# Substitutions in an antibody against an FDX-ACB domain

The target is the FDX-ACB domain of the phenylalanine–tRNA ligase beta subunit from Cupriavidus pinatubonensis. Its binding site is mainly helical, with contributions from strands and loops, and mixes charged side chains with nonpolar patches.

Target sequence: SKFPAAVRDLAVVVKQSVRVQDMLDSMRAALDKQGCGRFCQSLVLFDEFRPKAASAAIGADEKSLAFRVTLQDTGSTLQDETVDSAVRCMVDALGEAFQARLR

Starting antibody Fv: VH: QVQLVQSGAEVKKPGSSVKVSCKASGGTFSTYAYHWVRQAPGQGLEYLGYIHLLYRVINYNEKFKGRVTITADKSTSTAYMELSSLRSEDTAVYYCARLLGYYLNTKKGYWGQGTMVTVSS VL: DVVMTQSPLSLPVTLGQPASISCRSSQSLVIYLGTNRLYWFQQRPGQSPRRLIYKASNRSSGVPDRFSGSGSGTDFTLKISRVEAEDVGVYYCMQNVAYHPTFGQGTKLEIK

Backbone model:
């Protein structure tokens, strides 16, 4: 039988010059280092906002990106602590590589 | 064991540029971010920017309004910071460092020895 | 910019006694699930800074266990349980949550 998947969404703000593929690569590498890469069913960008003018929350040279990660173990139900630790590692990787901030 | 060795002290005139080097040894150069921080005499620490070699990301503190340029040469394992249009308030010790990172094997932060840049009018 | 405010700015301490340094940020430093991007650095006289604490409470490799970090959100503390002579220097907190890292003003620890 198939065990349930865990889904987590991340919303971050980065400079407009940061390439989405580099962000995906960084998050994937973080999952692999955490030992959770084999659980990753998908990791996708599903929302993007590029302001025409600055606002209080997002500068004119910035963009807001939302990612969805789906994790599943074929042999067990992943515990929330394991999933949340993996996502924390992904967020850390984005912060360190791209100075991403959570929105 | 990682070691960051910076170029020697420099004396510069206002309006000129300085380029400080930071040579990394004892580890993999191309997988880390290298940060630049300065400290004016008797003052605290001020962040300038960083370069992440693996992802080719460069980011600057906008306070310097395009006066700072950060680069790297993988063949010599050396990062560089260039500050242009020098002013007397740019007199400081300039440090390179591997400040951050849990998952890039950076539980131990490494700082260069610092490079004194004096801007005298 | 995120403003980091340290107190005290000058901290004379008797050898063997505890010391405590406060750091307050102008905005929350919490990221995902309670992780705080707050760092402590020590700069001994004439030396480069070195990192003592990362993510608010984790000691860096080689840092004695008499150093500990605590706090969350906007209020953070560095404690030294028994001050030793080699602890003389300036201590800085730093945030890495928004825009670019910023440092506190520094706290100069001296032996009375």
């Amino acid at each position: 039988s198939k065990f349930p998947a865990a889904v987590r969404d991340l919303a971050v703000v980065v400079k407009q010059s940061v390439r989405v593929q580099d962000m995906l690569d960084s998050m994937r590498a973080a999952l692999d280092k955490q030992g959770c890469g084999r659980f990753c069913q998908s990791l996708v960008l599903f929302d993007e906002f590029r302001p025409k003018a600055a606002s209080a929350a997002i500068g004119a040279d910035e963009k807001s990106l939302a990612f969805r990660v789906t994790l599943q173990d074929t042999g067990s139900t992943l515990q929330d602590e394991t999933v949340d630790s993996a996502v924390r590692c992904m967020v850390d990787a984005l912060g360190e590589a791209f100075q991403a901030r959570l929105r | 064991q990682v070691q960051l060795v910076q170029s020697g002290a420099e004396v510069k005139k206002p309006g000129s540029s300085v380029k400080v080097s930071c040579k990394a040894s004892g580890g993999t150069f191309s997988t880390y971010a290298y940060h630049w921080v300065r400290q004016a005499p008797g003052q605290g620490l001020e962040y300038l920017g960083y370069i992440h070699l693996l992802y080719r990301v460069i980011n600057y503190n906008e306070k310097f309004k395009g006066r700072v340029t950060i680069t790297a040469d993988k063949s010599t394992s050396t990062a560089y910071m260039e500050l242009s249009s020098l002013r007397s308030e740019d007199t400081a010790v300039y440090y390179c460092a591997r400040l951050l990172g849990y998952y890039l094997n950076t539980k131990k932060g490494y700082w260069g020895q610092g490079t004194m840049v004096t801007v005298s009018s | 910019d995120v403003v980091m405010t340290q107190s005290p700015l000058s901290l004379p301490v008797t050898l063997g006694q505890p010391a405590s340094i406060s750091c307050r940020s102008s905005q929350s430093l919490v990221i995902y699930l309670g992780t705080n991007r707050l760092y402590w650095f020590q700069q001994r006289p004439g030396q480069s800074p070195r990192r003592l604490i990362y993510k608010a409470s984790n000691r860096s490799s080689g840092v004695p266990d008499r150093f500990s970090g605590s706090g969350s959100g906007t209020d953070f503390t560095l404690k030294i349980s028994r001050v030793e002579a080699e602890d003389v220097g300036v201590y800085y907190c730093m945030q890495n949550v928004a825009y670019h890292p910023t440092f506190g003003q520094g706290t100069k620890l001296e032996i009375k």

Numbering runs sequentially along each chain. Binder residues are marked heavy or light, and unmarked residues belong to the target. None of these binders has been made or tested; all structures and binding outcomes are computed.

## Trial 1: heavy Y55K + light R37Y

In the starting design, the first running best, heavy Y55 rests against S26, A97 and F98. Light R37 hydrogen-bonds to the V91 backbone and forms a salt bridge with D92. The binder bearing both substitutions is predicted to stick to the target less well than the running best.

No reliable pose emerges. Lysine may suit the nonpolar A97 and F98 poorly, and tyrosine cannot form a salt bridge, but their effects cannot be separated.

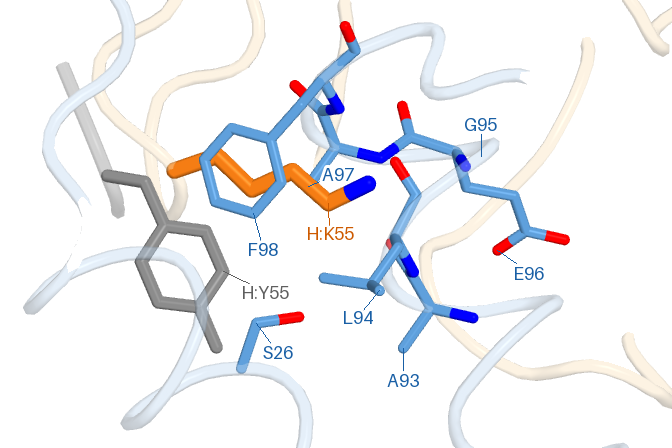
Heavy Y55K is overlaid on the earlier pose near S26, A97 and F98, with the old side chain gray, the new one orange and target residues blue. Throughout, dashed lines are the polar contacts of just the one model drawn; the description keeps to bonds found in a majority of the models.

## Trial 2: heavy G101D + light I31L

Heavy G101 hydrogen-bonds through its backbone to E96, and light I31 lies against L102. The substitutions yield a much looser predicted binder.

The model cannot place the variant with confidence. An aspartate beside the acidic E96 plausibly causes repulsion, although leucine's different branching may also matter.

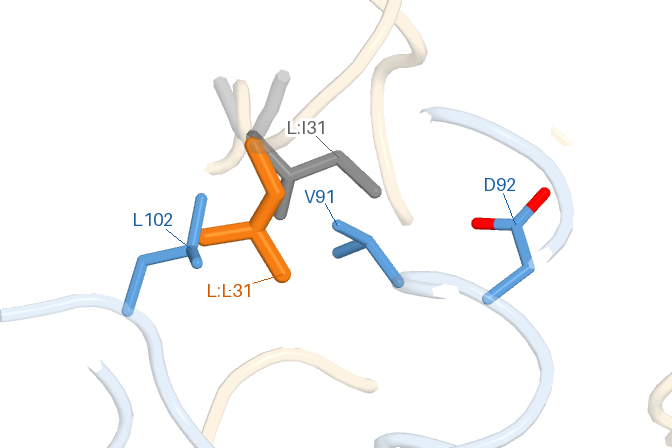
Light I31L is overlaid on the earlier pose beside V91, D92 and L102.

## Trial 3: heavy N59L + light Y99G

Heavy N59 touches and hydrogen-bonds to Q99, while light Y99 leans on R101. The computed result is a large loss of binding relative to the running best.

The new contacts are uncertain. Leucine's side chain cannot hydrogen-bond, and glycine leaves nothing to lie along the arginine, so either could contribute.

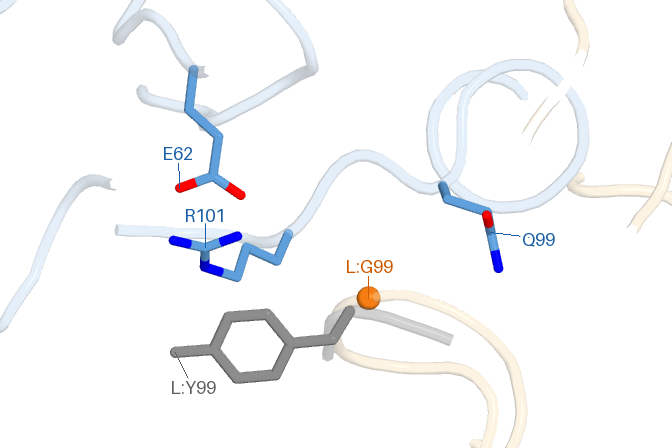
Light Y99G is superimposed on the earlier pose with E62, Q99 and R101.

## Trial 4: light I31V + light A98G

Light I31 contacts L102, and light A98 only grazes R101. Once these substitutions are in the sequence, affinity is expected to be far lower.

No dependable pose results, and the modest original contacts do not explain so large a loss. Each side chain loses just one carbon, though glycine might also loosen its loop.

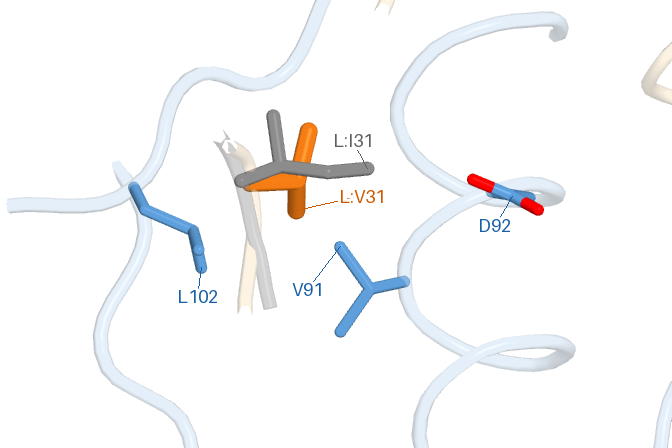
Light I31V is placed on the earlier pose near V91, D92 and L102.

## Trial 5: light L33P + light R37Q

Light L33 sits against D84, and light R37 engages D92 and the V91 backbone. The variant is predicted to hold the target far more weakly than the running best.

Its placement is unresolved. Proline may distort CDR-L1, the loop carrying both positions, while glutamine gives up the charge that pairs with D92.

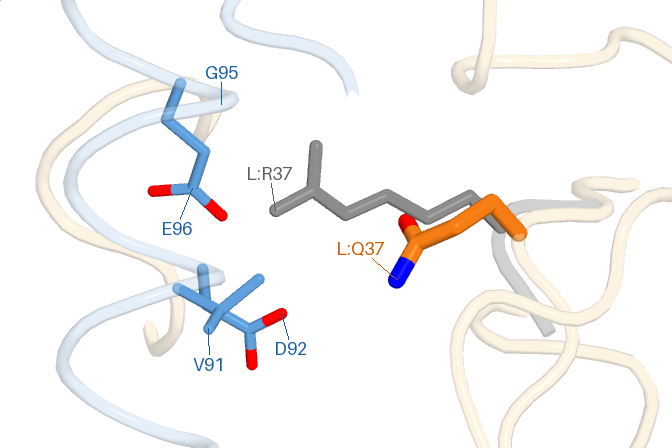
Light R37Q is overlaid on the earlier pose beside V91, D92 and G95.

## Trial 6: heavy L100I + heavy Y103V

In CDR-H3, heavy L100 meets E96 and heavy Y103 meets K33. This pair yields a much looser binder in the model.

The new contacts cannot be assigned. Both replacements branch next to the backbone, which may reshape the loop, and valine lacks tyrosine's reach.

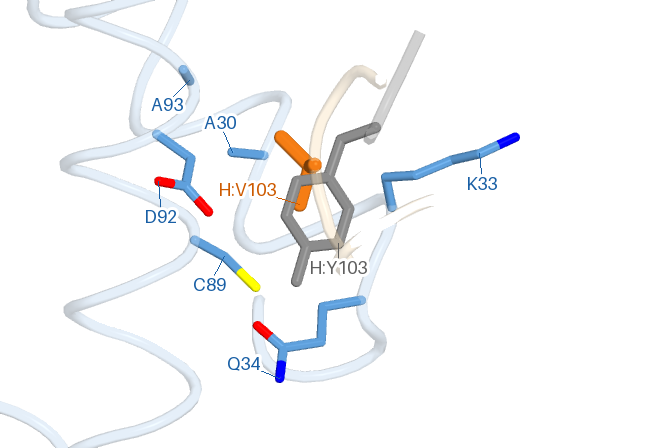
Heavy Y103V is shown with A30, K33, D92 and A93.

## Trial 7: light I31G + light L33F

Light I31 and light L33 touch L102 and D84, respectively. Predicted binding shows a large loss relative to the running best.

Without a trustworthy pose, the cause is conjectural. Glycine removes a nonpolar side chain, and phenylalanine may be too bulky for the space beside D84.

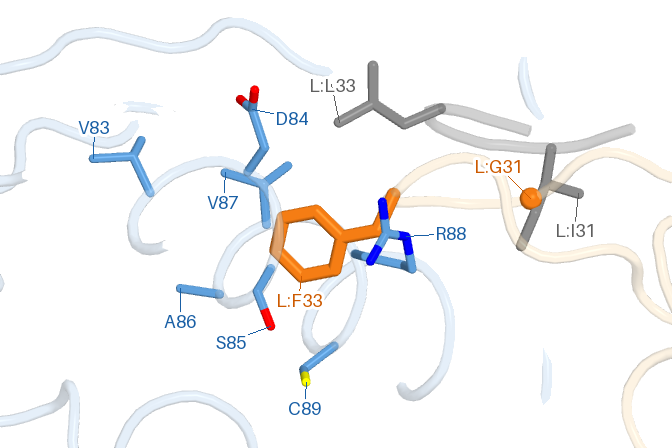
Light L33F + light I31G is superimposed on the earlier pose near D84, V87 and R88.

## Trial 8: light L33K + light T35D

Light L33 contacts D84, while light T35 rests on R88 and hydrogen-bonds to it. With both substitutions present, computed affinity is far lower.

The new charges look complementary to D84 and R88, yet no convincing pose forms. Losing leucine's nonpolar packing may outweigh any attraction, but the trial isolates neither substitution.

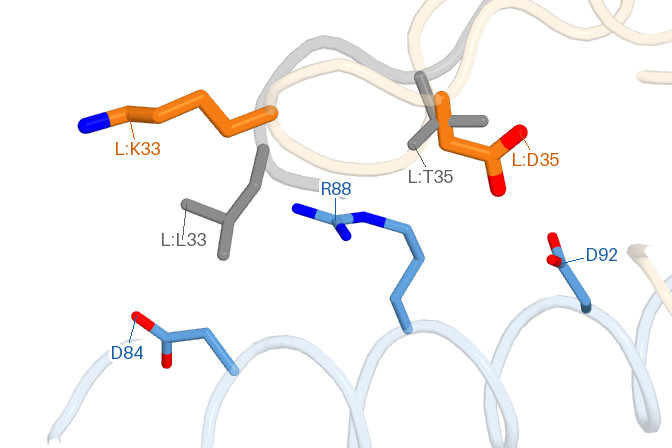
Light L33K + light T35D is placed on the earlier pose with D84, R88 and D92.

## Trial 9: heavy L104K + light Y99F

Heavy L104 brushes K33 and E96, and light Y99 lies against R101. The binder bearing this pair is predicted to stick less well than the running best.

Its geometry is uncertain. The new lysine may be repelled by K33, or the missing tyrosine hydroxyl may matter in a way the contacts do not reveal.

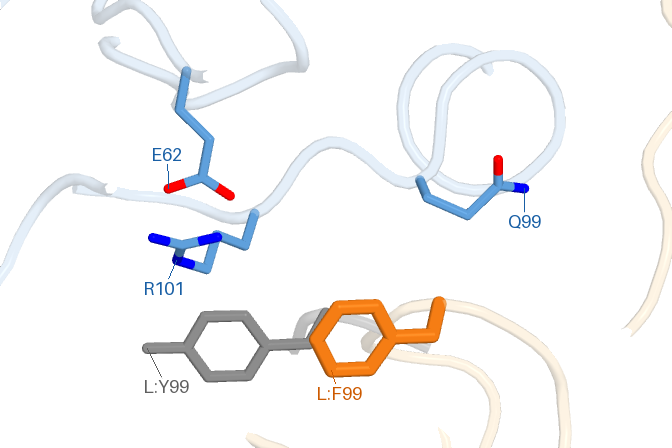
Light Y99F appears beside E62, Q99 and R101.

## Trial 10: light T35S + light K55E

Light T35 hydrogen-bonds to R88, and light K55, in CDR-L2, forms a salt bridge with D92. Together the substitutions yield a far looser predicted binder.

No pose is well supported. Serine retains a hydroxyl, so the likelier cause is the charge reversal, which would set a glutamate against D92.

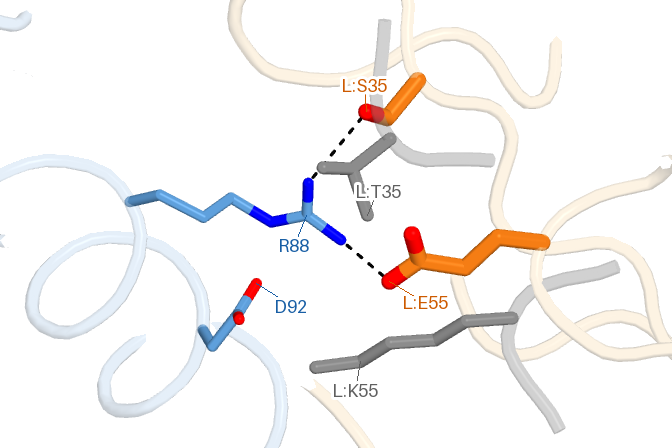
Light T35S + light K55E is shown with R88 and D92.

## Trial 11: heavy H52F + heavy L104Y

Heavy H52, in CDR-H2, contacts A97, while heavy L104 scarcely reaches K33 and E96. The computed result is a large gain in binding, and this variant becomes the running best.

Heavy F52 stays against A97, and heavy Y104 hydrogen-bonds to S26 while lying along E96. Elsewhere, heavy R56 gains contact with R19 and a salt bridge to D22, and heavy Y103 bonds to the A30 backbone. Heavy N59 loses its hydrogen bond to Q99, and light Y32 leaves D84. Phenylalanine plausibly suits alanine's methyl group, while tyrosine reaches a polar partner unavailable to leucine; the credit belongs to the pair.

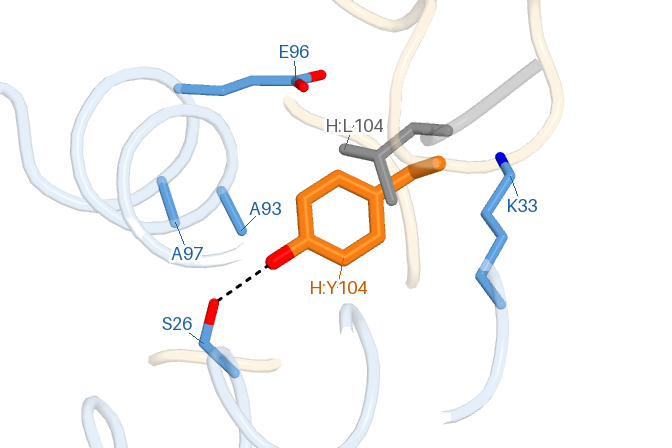
Heavy L104Y is shown among S26, K33, E96 and A97.

## Trial 12: heavy G101A + light T35D

In the new running best, heavy G101 only skims E96, and light T35 hydrogen-bonds to R88. Once both substitutions are in place, predicted affinity is higher, and both are carried forward.

Light D35 lies against R88 and forms a salt bridge, whereas heavy A101 still hardly meets E96. Heavy Y103 gains a backbone hydrogen bond to E96, and light Y32 reaches L10. These additions probably outweigh the like charges now close together: light D35 with D92, and light K55 with R88. Light T35D also appears in trial 8, so a losing pair need not condemn both members.

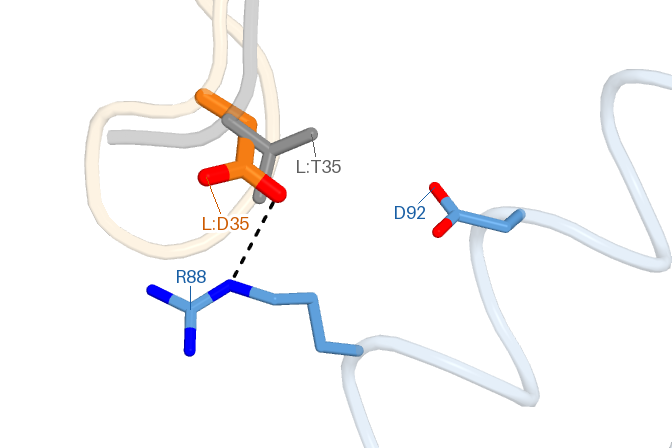
Light T35D appears with R88 and D92.

## Trial 13: light Y32A + light R37W

Light Y32 nestles among L10, V87, R88 and V91, and light R37 now hydrogen-bonds to the backbones of V91 and A100. The variant is predicted to stick far less well than the running best.

Light A32 touches only L102, while light W37 rests on V91 and G95 without those hydrogen bonds. Uncovering a largely nonpolar patch while giving up polar anchors probably accounts for the loss.

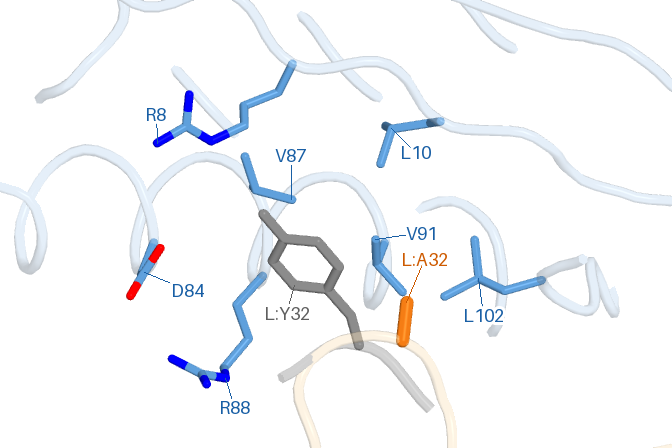
Light Y32A is shown with L10, V87, R88, V91 and L102.

## Trial 14: heavy Y55H + heavy Y103V

Heavy Y55 spans D22, D25, S26, A97 and F98. Heavy Y103 contacts A30, K33 and A93, with hydrogen bonds to the A30 backbone and, through its own backbone, to E96. The substitutions yield a much looser modelled binder.

Heavy H55 no longer reaches D22 or D25. Heavy V103 touches D92 and A93 and bonds through its backbone to K33 and E96, but loses A30. The smaller side chains seem unable to cover what the tyrosines do.

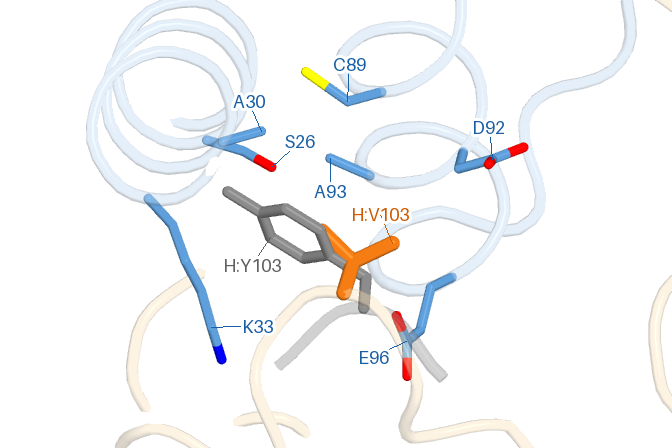
Heavy Y103V appears among A30, K33, D92, A93 and E96.

## Trial 15: light I31M + light R37Y

Light I31 now makes only glancing contact with V91, D92 and L102, and light R37 bonds to the V91 and A100 backbones. The predicted result is rough parity in binding, so the running best stands.

Light M31 settles against L102, and light Y37 touches and hydrogen-bonds to D92. These contacts may compensate for the lost backbone bonds. Light R37Y is thus tolerated here, with a different partner and background from trial 1.

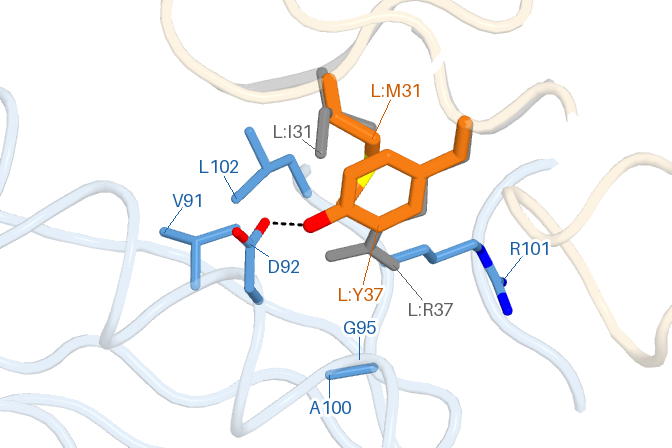
Light R37Y + light I31M is shown near V91, D92, A100 and L102.

## Trial 16: heavy N105E + light R37I

Heavy N105 lies just within reach of K33, while light R37 holds the target backbone at V91 and A100. With these substitutions, affinity is expected to be much lower.

No reliable pose shows whether the glutamate pairs with K33. Isoleucine offers neither arginine's nor tyrosine's side-chain hydrogen bonding, a plausible cause that the pair cannot confirm.

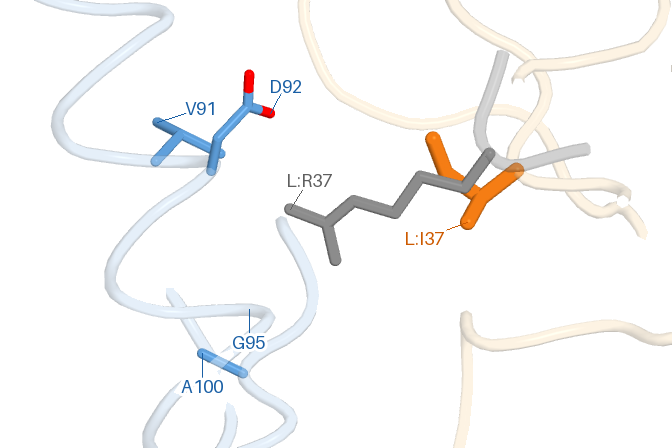
Light R37I appears beside V91, D92, G95 and A100.

## Trial 17: heavy F52H + heavy Y104G

Heavy F52 sits on A97, and heavy Y104 hydrogen-bonds to S26 and flanks E96. The binder bearing this pair is predicted to hold the target far more weakly than the running best.

Heavy H52 still contacts A97, but heavy G104 makes no lasting contact. Heavy R56 disengages from R19 and D22, although heavy Y47 gains a hydrogen bond to Q99. The contacts point to the missing tyrosine, but these positions change together here, as in trial 11, so the histidine may share responsibility.

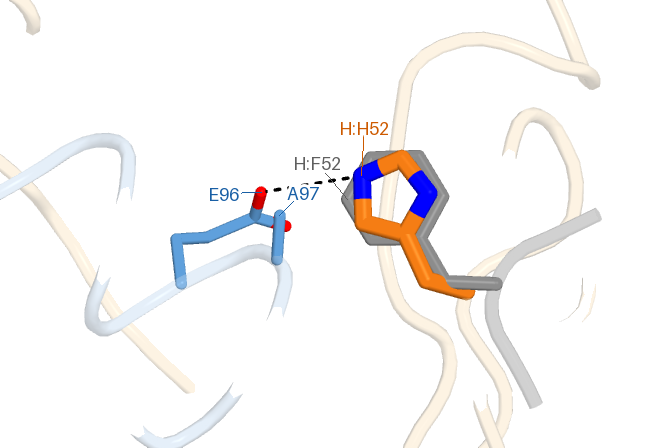
Heavy F52H is shown with E96 and A97.

## The resulting design

The best design overall comes from trial 12 and carries heavy H52F + heavy G101A + heavy L104Y + light T35D. It is predicted to bind far better than the start, with a confidently modelled interface.

Final sequence: VH: QVQLVQSGAEVKKPGSSVKVSCKASGGTFSTYAYHWVRQAPGQGLEYLGYIFLLYRVINYNEKFKGRVTITADKSTSTAYMELSSLRSEDTAVYYCARLLAYYYNTKKGYWGQGTMVTVSS VL: DVVMTQSPLSLPVTLGQPASISCRSSQSLVIYLGDNRLYWFQQRPGQSPRRLIYKASNRSSGVPDRFSGSGSGTDFTLKISRVEAEDVGVYYCMQNVAYHPTFGQGTKLEIK

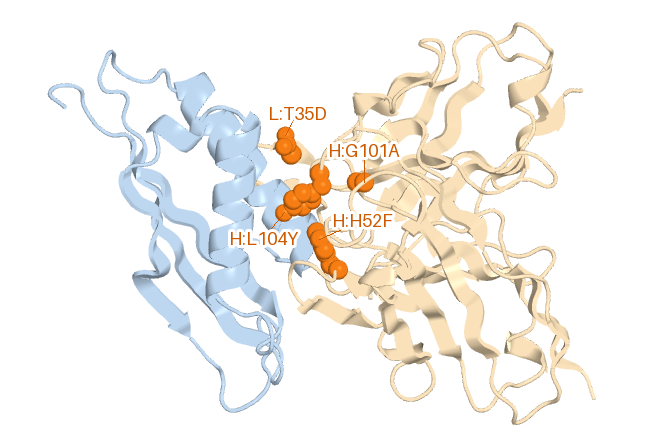
The whole final complex shows the target in pale blue, the binder in pale orange and side chains differing from the start as orange spheres.

## What this target wants from a binder

The predictions favor aromatic side chains across the helical face. Heavy Y50, heavy F52 and heavy Y55 gather around A97, with heavy V57 against F98. Tyrosines at heavy 103 and heavy 104 combine packing with hydrogen bonds to the A30 backbone and S26. Light Y32 covers the patch around V87 and V91, light L33 lies against D84 and R88, and light Y99 meets R101.

They also favor matched charges: heavy R56 with D22, light D35 with R88, and light K55 with D92. Light 37 appears to need a long hydrogen-bonding side chain, either arginine or, alongside light M31, tyrosine.

The predictions disfavor shrinking the contacting tyrosines, introducing glycine or proline into the binding loops, replacing light L33, and placing acids at heavy 101 or light 55, opposite E96 and D92. Because every trial changes two residues, each single-position preference remains an inference.